# Antibody edits against a Streptomyces Lrp/AsnC family regulator

Target, an Lrp/AsnC family transcriptional regulator from Streptomyces: MPVTFLGRAPARDLNAVHRTLAALPECRVVAAVTGPDNVLATLWLPGVGDIQRRETALCARLPSLTVTDRIVGLRTVKRMGHLLDEQGRRLGTRPIRPW

Starting antibody Fv: VH: EVQLVESGGGLIQPGGSLRLSCAASGLTFSDYAMSWVRQAPGKGLEWVSVITVEGNTNYADSVKGRFTISRDNSKNTLYLQMNSLRAEDTAVYYCARMAGREDSWGQGTLVTVSS VL: DIQMTQSPSSLSASVGDRVTITCQASQDIELFLNWYQQKPGKAPKLLIYDANRLHTGVPSRFSGSGSGTDFTFTISSLQPEDIATYYCQQDYTIPETFGQGTRLEIK

Backbone model:
């Protein structure tokens, strides 16, 4: 189950936050984003009950990270140019166009 | 209880060198970026330098090339090597963990640069 | 570098007054603005982080607001122990610059 965390960290800690999140095996995406919440991370978690437990562990490990939002993905329709069914299995390909 | 204790300040002539130390306790030191902030007598706070968790460093323009921040995580100690000291470097130097929810400062150590 | 300008430089007020201090950043810093209190002979103490979040143990009479370039720090009812110099500080980019400070005195 994909869960996207939004948060913020100051400039001095941002690289450490990115590295720690990127090193997690369950982490699919880590990005620096614009706006007041400058951290975005998508983690694959076993269930909804794991969201609070994971957030608590992240905040303890990353004390300068403030988690501001938690977005549960209901269905991933496309990933990495692959079209997906409701079970996350590949249906086909729609290539990513370079900008 | 988190404690940050600076040492190594004193009186030095212009052109001299000093090394400041900051002993940290009550925290997992390696988890935090650490900063030096200084305050000249009767003046405001001036950001001096930071060392990140990864060991990346940055400096205020006024000290760049003369000051070197470093850390020894095995000793829970932050350092500031100050070379080519000038009168305008006279200040109280604070060691700080500027980490939002877990912000902590030492009491400071005075560096006086005078003939 | 981002310059932080505080106003006023100094201020006198009576116990019970509402006190307002402003801070202006030279560029957009979103919510990456902190407020520190420094009493004479002491290290700075964080009061407010992320523009409007009260640090643990800080009395509720202290508050912060604003975003972008214009920020406000407020003491809703001034107490005698609030005599201090107050600094804003940005942590949006390195170097993480401070405002010049506002000295607050009690009449």
């Amino acid at each position: 189950m994909p869960v996207t965390f939004l948060g913020r960290a100051p400039a001095r800690d941002l690289n450490a936050v990115h590295r720690t999140l990127a090193a997690l095996p369950e982490c699919r995406v880590v990005a620096a984003v614009t706006g007041p919440d400058n951290v975005l991370a998508t983690l694959w978690l076993p269930g909804v009950g794991d969201i609070q437990r994971r957030e608590t562990a992240l905040c303890a490990r990353l004390p300068s990270l403030t988690v501001t939002d938690r977005i549960v993905g209901l269905r991933t329709v496309k990933r990495m140019g692959h079209l997906l069914d409701e079970q996350g299995r590949r249906l086909g390909t729609r290539p990513i166009r370079p900008w | 209880e988190v404690q940050l204790v600076e040492s190594g300040g004193g009186l030095i002539q212009p052109g001299g060198s000093l090394r400041l130390s900051c002993a940290a306790s009550g925290l997992t030191f390696s988890d935090y970026a650490m900063s030096w902030v200084r305050q000249a007598p009767g003046k405001g706070l001036e950001w001096v330098s930071v060392i990140t968790v990864e060991g990346n460093t940055n400096y205020a323009d006024s000290v760049k090339g003369r000051f070197t921040i470093s850390r020894d995580n095995s000793k829970n100690t932050l350092y500031l090597q100050m070379n080519s000291l000038r009168a305008e470097d006279t200040a109280v130097y604070y060691c700080a963990r500027m980490a939002g929810r877990e912000d902590s400062w030492g009491q400071g150590t005075l560096v006086t640069v005078s003939s | 570098d981002i310059q932080m300008t505080q106003s006023p430089s100094s201020l006198s007020a009576s116990v019970g007054d509402r006190v307002t201090i402003t801070c202006q950043a030279s560029q957009d810093i979103e919510l990456f603005l902190n407020w520190y209190q420094q009493k004479p002979g002491k290290a700075p103490k964080l009061l407010i982080y992320d523009a409007n979040r009260l640090h643990t143990g800080v009395p509720s009479r202290f508050s912060g607001s604003g975003s972008g370039t214009d920020f406000t720090f407020t003491i809703s009812s001034l107490q005698p122990e609030d005599i201090a110099t107050y600094y804003c500080q940005q942590d949006y980019t390195i170097p993480e610059t401070f405002g010049q400070g506002t000295r607050l005195e009690i009449k």

The site on the target comprises the stretch from Arg8 to Arg19, the region around Pro36, and a loop around Pro63 that leads into a strand at Thr66. The heavy chain (HC) faces the helix bearing Arg12 and Ala16, as well as the Pro63 loop. The light chain (LC) covers Arg8, Pro10 and Pro36 and also reaches Arg12.

Antibody residues are marked HC or LC, and unmarked residues belong to the target. Numbering is sequential along each chain. All structures and outcomes are computed predictions, and none has been checked by experiment. Each design is compared with the reference, the best design so far.

## HC Ala99→Ser

HC Ala99, in CDR-H3, lightly contacts Arg12, Pro63 and Ser64. Serine is predicted to diminish binding. The complex is not reliably modelled, so any cost of the added hydroxyl is conjecture.

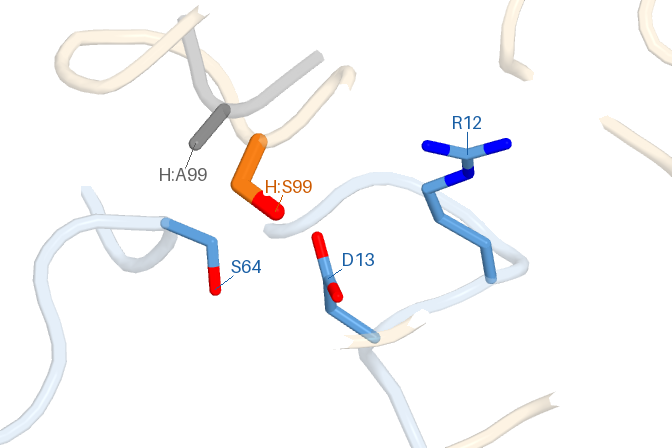
HC Ala99→Ser, with the old side chain in gray, the new one in orange and target Arg12, Asp13 and Ser64 in blue. Throughout, dashed lines are the polar contacts of just the one model drawn; the discussion ignores those that don't recur across predictions.

## LC Tyr92→Lys

LC Tyr92, in CDR-L3, only grazes Ala11. With lysine the design ranks better and becomes the reference. Lysine is just as peripheral, although HC Arg101 gains a backbone-to-backbone hydrogen bond with Pro63. The local contacts do not explain the gain.

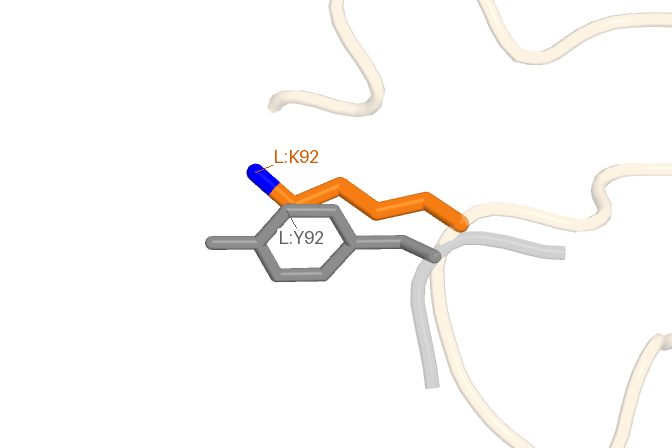
LC Tyr92→Lys, with no target residue near enough to be drawn.

## LC Asp50→Lys

In the reference, LC Asp50 of CDR-L2 forms a salt bridge with Arg8 and a hydrogen bond to Thr66. Reversing its charge is expected to hurt greatly. No dependable pose emerges, but lysine would plausibly be repelled by Arg8, which already has LC Arg53 nearby.

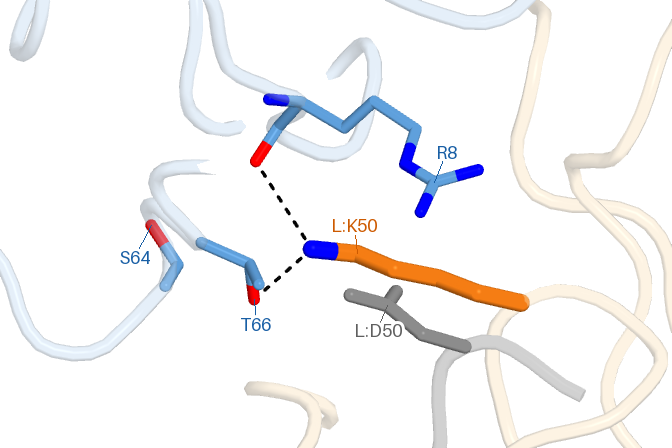
LC Asp50→Lys with target Arg8, Ser64 and Thr66.

## HC Arg101→Ser

HC Arg101, in CDR-H3, lies against Cys59 and Pro63 and hydrogen-bonds to the backbone of Cys59, Leu62, Pro63 and Leu65. The serine design ranks worse, and its placement is uncertain. Serine is probably too short to span these backbone groups.

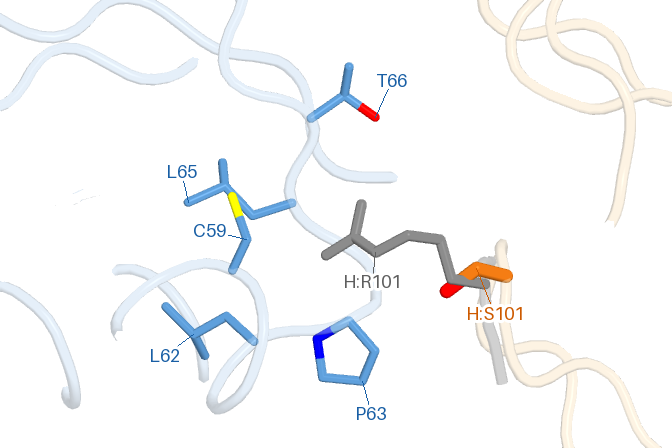
HC Arg101→Ser with target Cys59, Leu62, Pro63 and Leu65.

## HC Thr52→Glu

HC Thr52, in CDR-H2, makes marginal contact with Arg12. Glutamate leaves predicted binding about the same and is not kept. It hydrogen-bonds to Asn15, while HC Glu54 loses its contact with Asn15 and its bond to the Ala16 backbone. These and other shifts may cancel out.

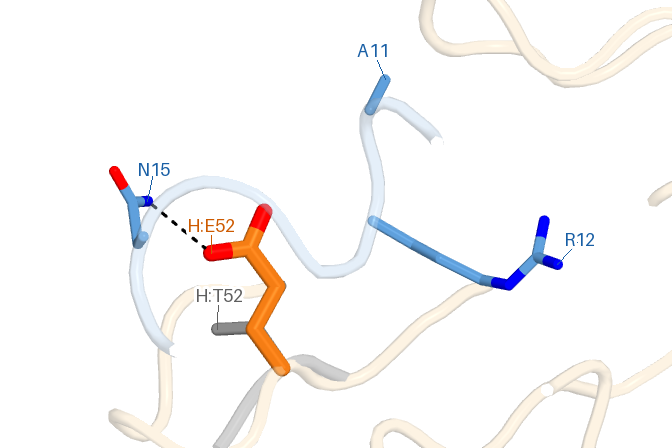
HC Thr52→Glu with target Ala11, Arg12 and Asn15.

## HC Arg101→Asn

Asparagine replaces the arginine that bonds to the backbone around Pro63. The edit is predicted to diminish binding sharply, and the binding mode is unresolved. A short amide can donate hydrogen bonds but likely lacks the necessary reach.

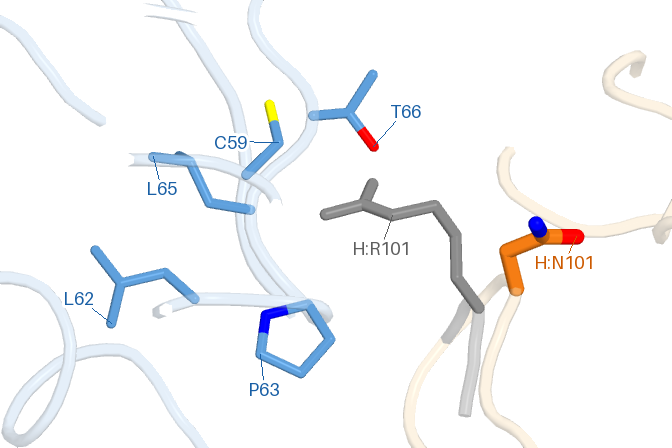
HC Arg101→Asn beside target Cys59, Leu62, Pro63 and Leu65.

## HC Arg101→Leu

This edit puts a hydrophobic side chain where arginine rests on Cys59 and Pro63. The design ranks far worse and yields no trustworthy contacts. Leucine's side chain cannot form hydrogen bonds, which suggests that nonpolar contact alone is insufficient here.

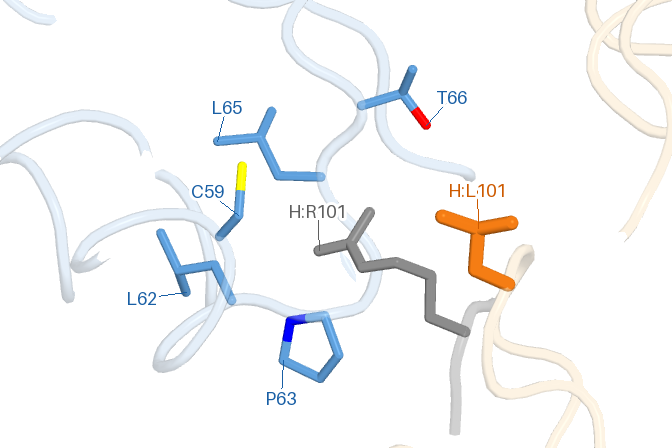
HC Arg101→Leu near target Cys59, Leu62, Pro63 and Leu65.

## LC Asp50→Leu

Leucine removes the carboxylate that engages Arg8 and Thr66. It is expected to hurt, though less than lysine. Leucine touches both residues but makes neither polar bond, and HC Glu54 and HC Arg101 lose hydrogen bonds to the target backbone. The order of acidic, then neutral, then basic points to charge pairing with Arg8.

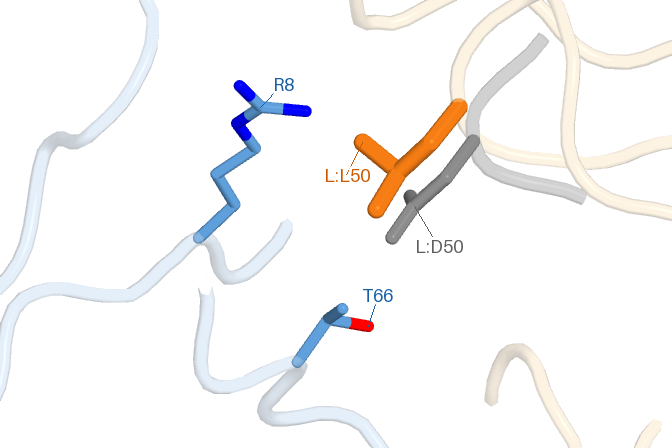
LC Asp50→Leu with target Arg8 and Thr66.

## HC Ala33→Gly

HC Ala33, in CDR-H1, sits against Arg12. Removing its methyl group is predicted to diminish binding greatly. The resulting pose is uncertain; lost packing and a more flexible backbone are both possible causes.

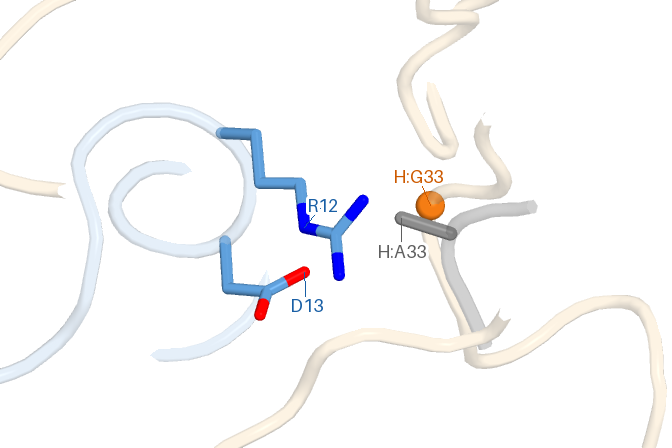
HC Ala33→Gly with target Arg12 and Asp13.

## HC Arg101→Gln

Glutamine offers a fairly long, neutral side chain where arginine bonds to the Pro63 loop. The design ranks far worse and cannot be placed reliably. An amide apparently does not substitute for the charged guanidinium group, which is well suited to backbone carbonyls.

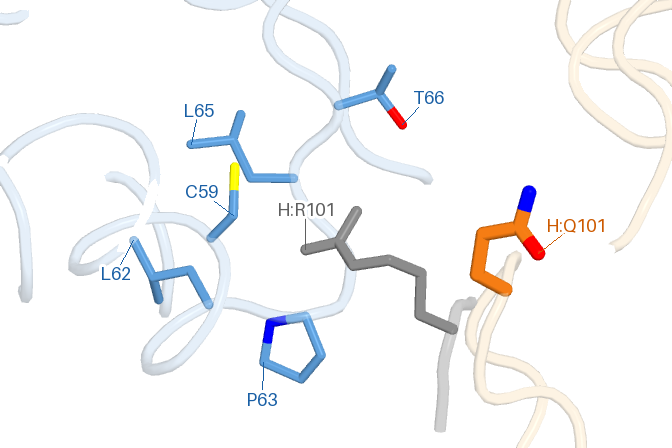
HC Arg101→Gln with target Cys59, Leu62, Pro63 and Leu65.

## LC Glu96→Tyr

LC Glu96, in CDR-L3, contacts Arg12 and forms a salt bridge with it. Tyrosine is expected to hurt severely. Without a credible model of the complex, the lost charge cannot be separated from the added bulk.

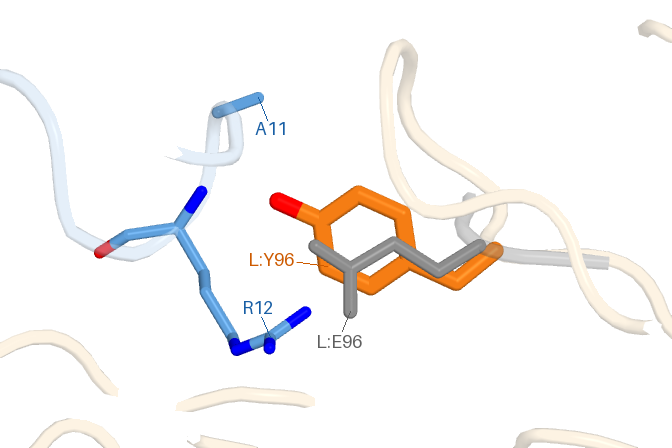
LC Glu96→Tyr laid onto the reference pose, with target Ala11 and Arg12.

## HC Glu102→Tyr

HC Glu102, in CDR-H3, rests against Pro63. The tyrosine design ranks far worse, with no well-defined pose. The original contact does not readily explain so large a loss.

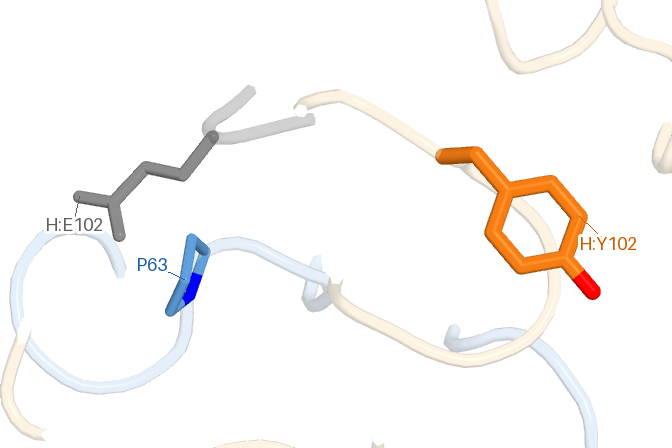
HC Glu102→Tyr laid onto the reference pose, with target Pro63.

## LC Asp91→Phe

LC Asp91, in CDR-L3, touches Pro10, shares a backbone hydrogen bond with Ala11 and forms a salt bridge with Arg12. Phenylalanine is predicted to diminish binding steeply. Its contacts are uncertain, but the ring may be too large or too nonpolar for the space beside Arg12.

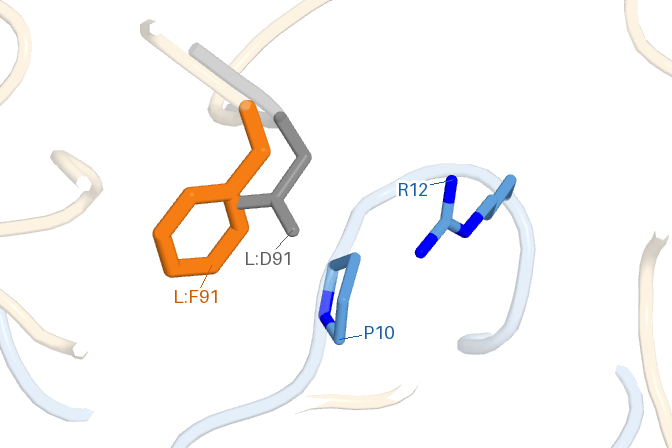
LC Asp91→Phe with target Pro10 and Arg12.

## HC Ala99→Pro

Proline replaces the alanine that brushes Arg12, Pro63 and Ser64. The design ranks far worse and has no reliable placement. Proline restricts the backbone and may distort CDR-H3, at a position where even serine is unfavorable.

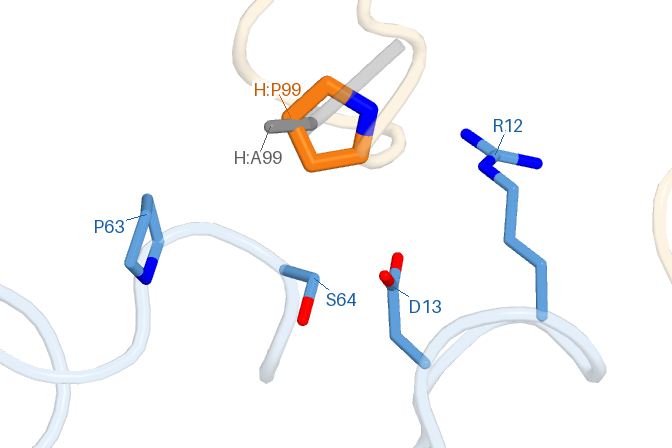
HC Ala99→Pro with target Arg12, Asp13, Pro63 and Ser64.

## HC Gly100→Lys

HC Gly100, in CDR-H3, makes only faint contact with Arg12 and Pro63. Lysine is predicted to boost binding greatly, and this design, which retains LC Lys92, becomes the reference. The new side chain lies against Pro10 and Ser64. The added packing seems to outweigh the cost of a positive charge near Arg12.

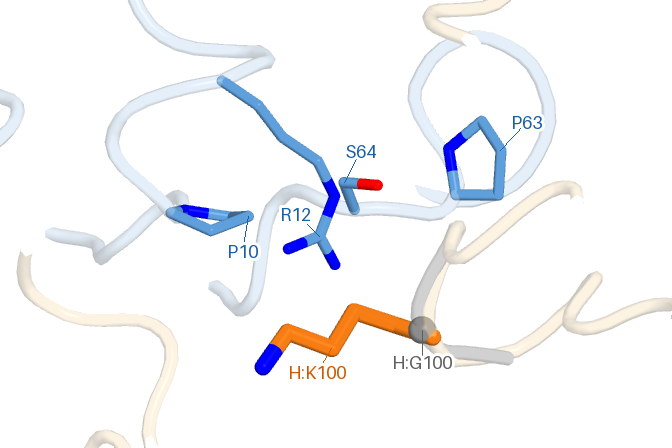
HC Gly100→Lys with target Pro10, Arg12, Pro63 and Ser64.

## HC Arg101→Tyr

In the new reference, HC Arg101 still bonds to the backbone of Cys59, Leu62, Pro63 and Leu65. Tyrosine is expected to hurt greatly. It retains only the contact with Pro63, while HC Lys100 gains hydrogen bonds to Thr66 and the Arg8 backbone and approaches the charge of Arg8. Loss of the arginine's hydrogen bonds is the likely cause, consistent with the other replacements here.

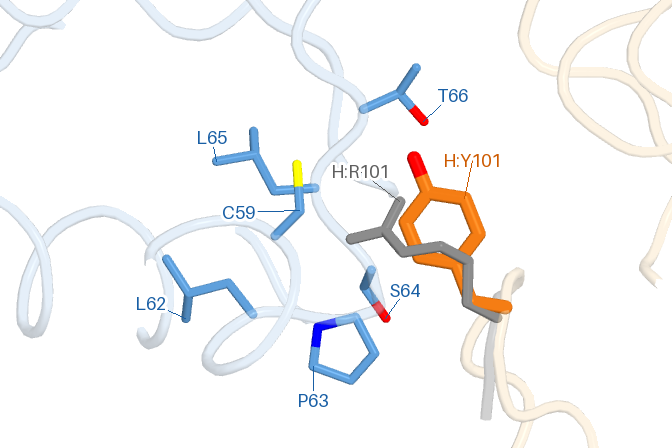
HC Arg101→Tyr with target Cys59 and Leu62 through Thr66.

## HC Ala33→Tyr

An aromatic ring replaces the methyl group that meets Arg12. The design ranks far worse. Tyrosine contacts Arg12 and Asp13, but LC Asp91 loses its salt bridge with Arg12 and HC Val53 its contact with Ala16. Taken with the glycine result, this suggests a close fit that suits alanine's size.

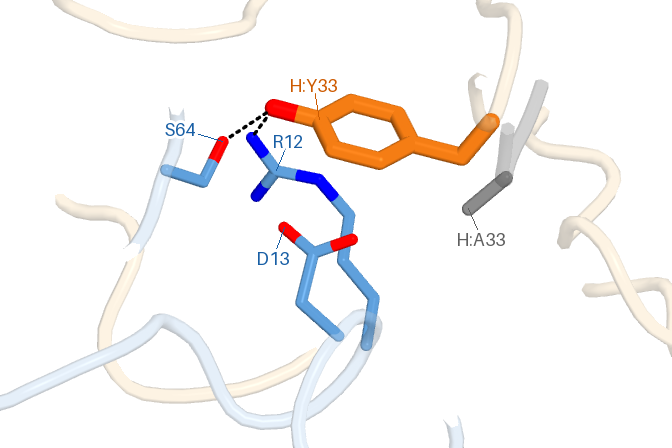
HC Ala33→Tyr with target Arg12, Asp13 and Ser64.

## LC Asp91→Asn

Asparagine neutralizes the aspartate that touches Pro10 and pairs with Arg12. The design ranks about the same, and the reference stands. The Pro10 contact survives, but Arg12 loses the salt bridge and its bond to the HC Met98 backbone, gaining one to HC Ser35. HC Lys100 trades its Pro10 contact for bonds to the Arg8 and Ser64 backbone. The charge thus appears dispensable in this setting, which favors bulk or lost polarity as the explanation for the phenylalanine result.

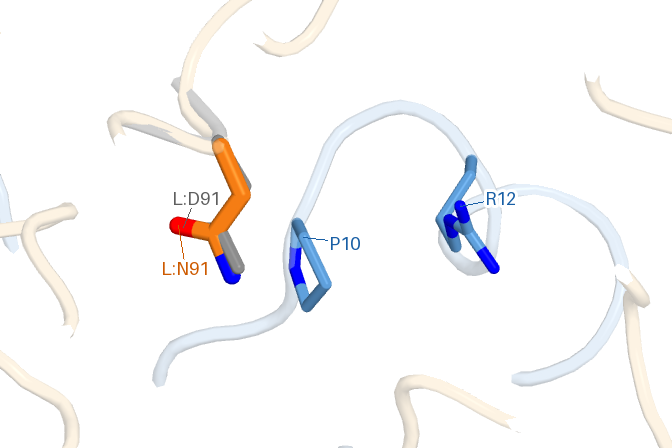
LC Asp91→Asn with target Pro10 and Arg12.

## LC Tyr92→Lys with HC Gly100→Lys

The best design overall carries these two edits. It ranks far better than the start, and its interface is modelled with confidence.

Final sequence: VH: EVQLVESGGGLIQPGGSLRLSCAASGLTFSDYAMSWVRQAPGKGLEWVSVITVEGNTNYADSVKGRFTISRDNSKNTLYLQMNSLRAEDTAVYYCARMAKREDSWGQGTLVTVSS VL: DIQMTQSPSSLSASVGDRVTITCQASQDIELFLNWYQQKPGKAPKLLIYDANRLHTGVPSRFSGSGSGTDFTFTISSLQPEDIATYYCQQDKTIPETFGQGTRLEIK

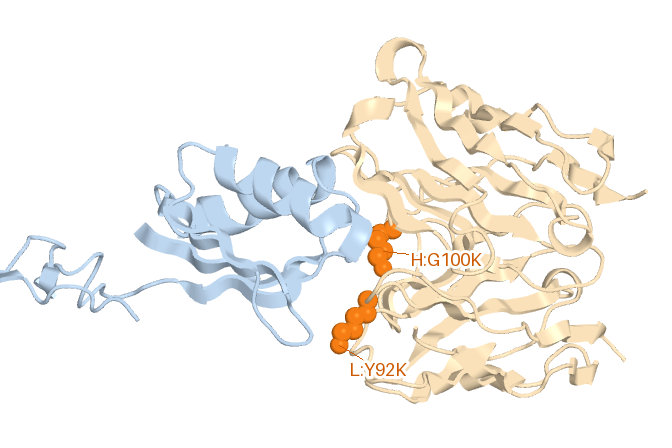
The whole final complex, with the target in pale blue, the antibody in pale orange, and LC Lys92 and HC Lys100 as orange spheres.

## What the predictions favor

The predictions favor arginine at HC 101, bonding to the target backbone from Cys59 to Leu65. Around Arg12, they favor alanine at HC 33, glutamate at LC 96 and a small polar residue, aspartate or asparagine, at LC 91. Opposite Arg8, an acid at LC 50 ranks best.

The largest predicted gain comes from lysine at HC 100, whose long side chain reaches Pro10 and Ser64. Lysine at LC 92 is also expected to help, for reasons that remain unclear, and HC 52 accepts either threonine or glutamate.

The predictions argue against replacing HC Arg101, placing a positive charge at LC 50 or trimming HC Ala33 to glycine. They also disfavor the aromatic residues tried at HC 33, HC 102, LC 91 and LC 96. Sparse contact alone does not mark a position as free to change: HC Ala99 scarcely meets the target, yet both serine and proline there are predicted to diminish binding.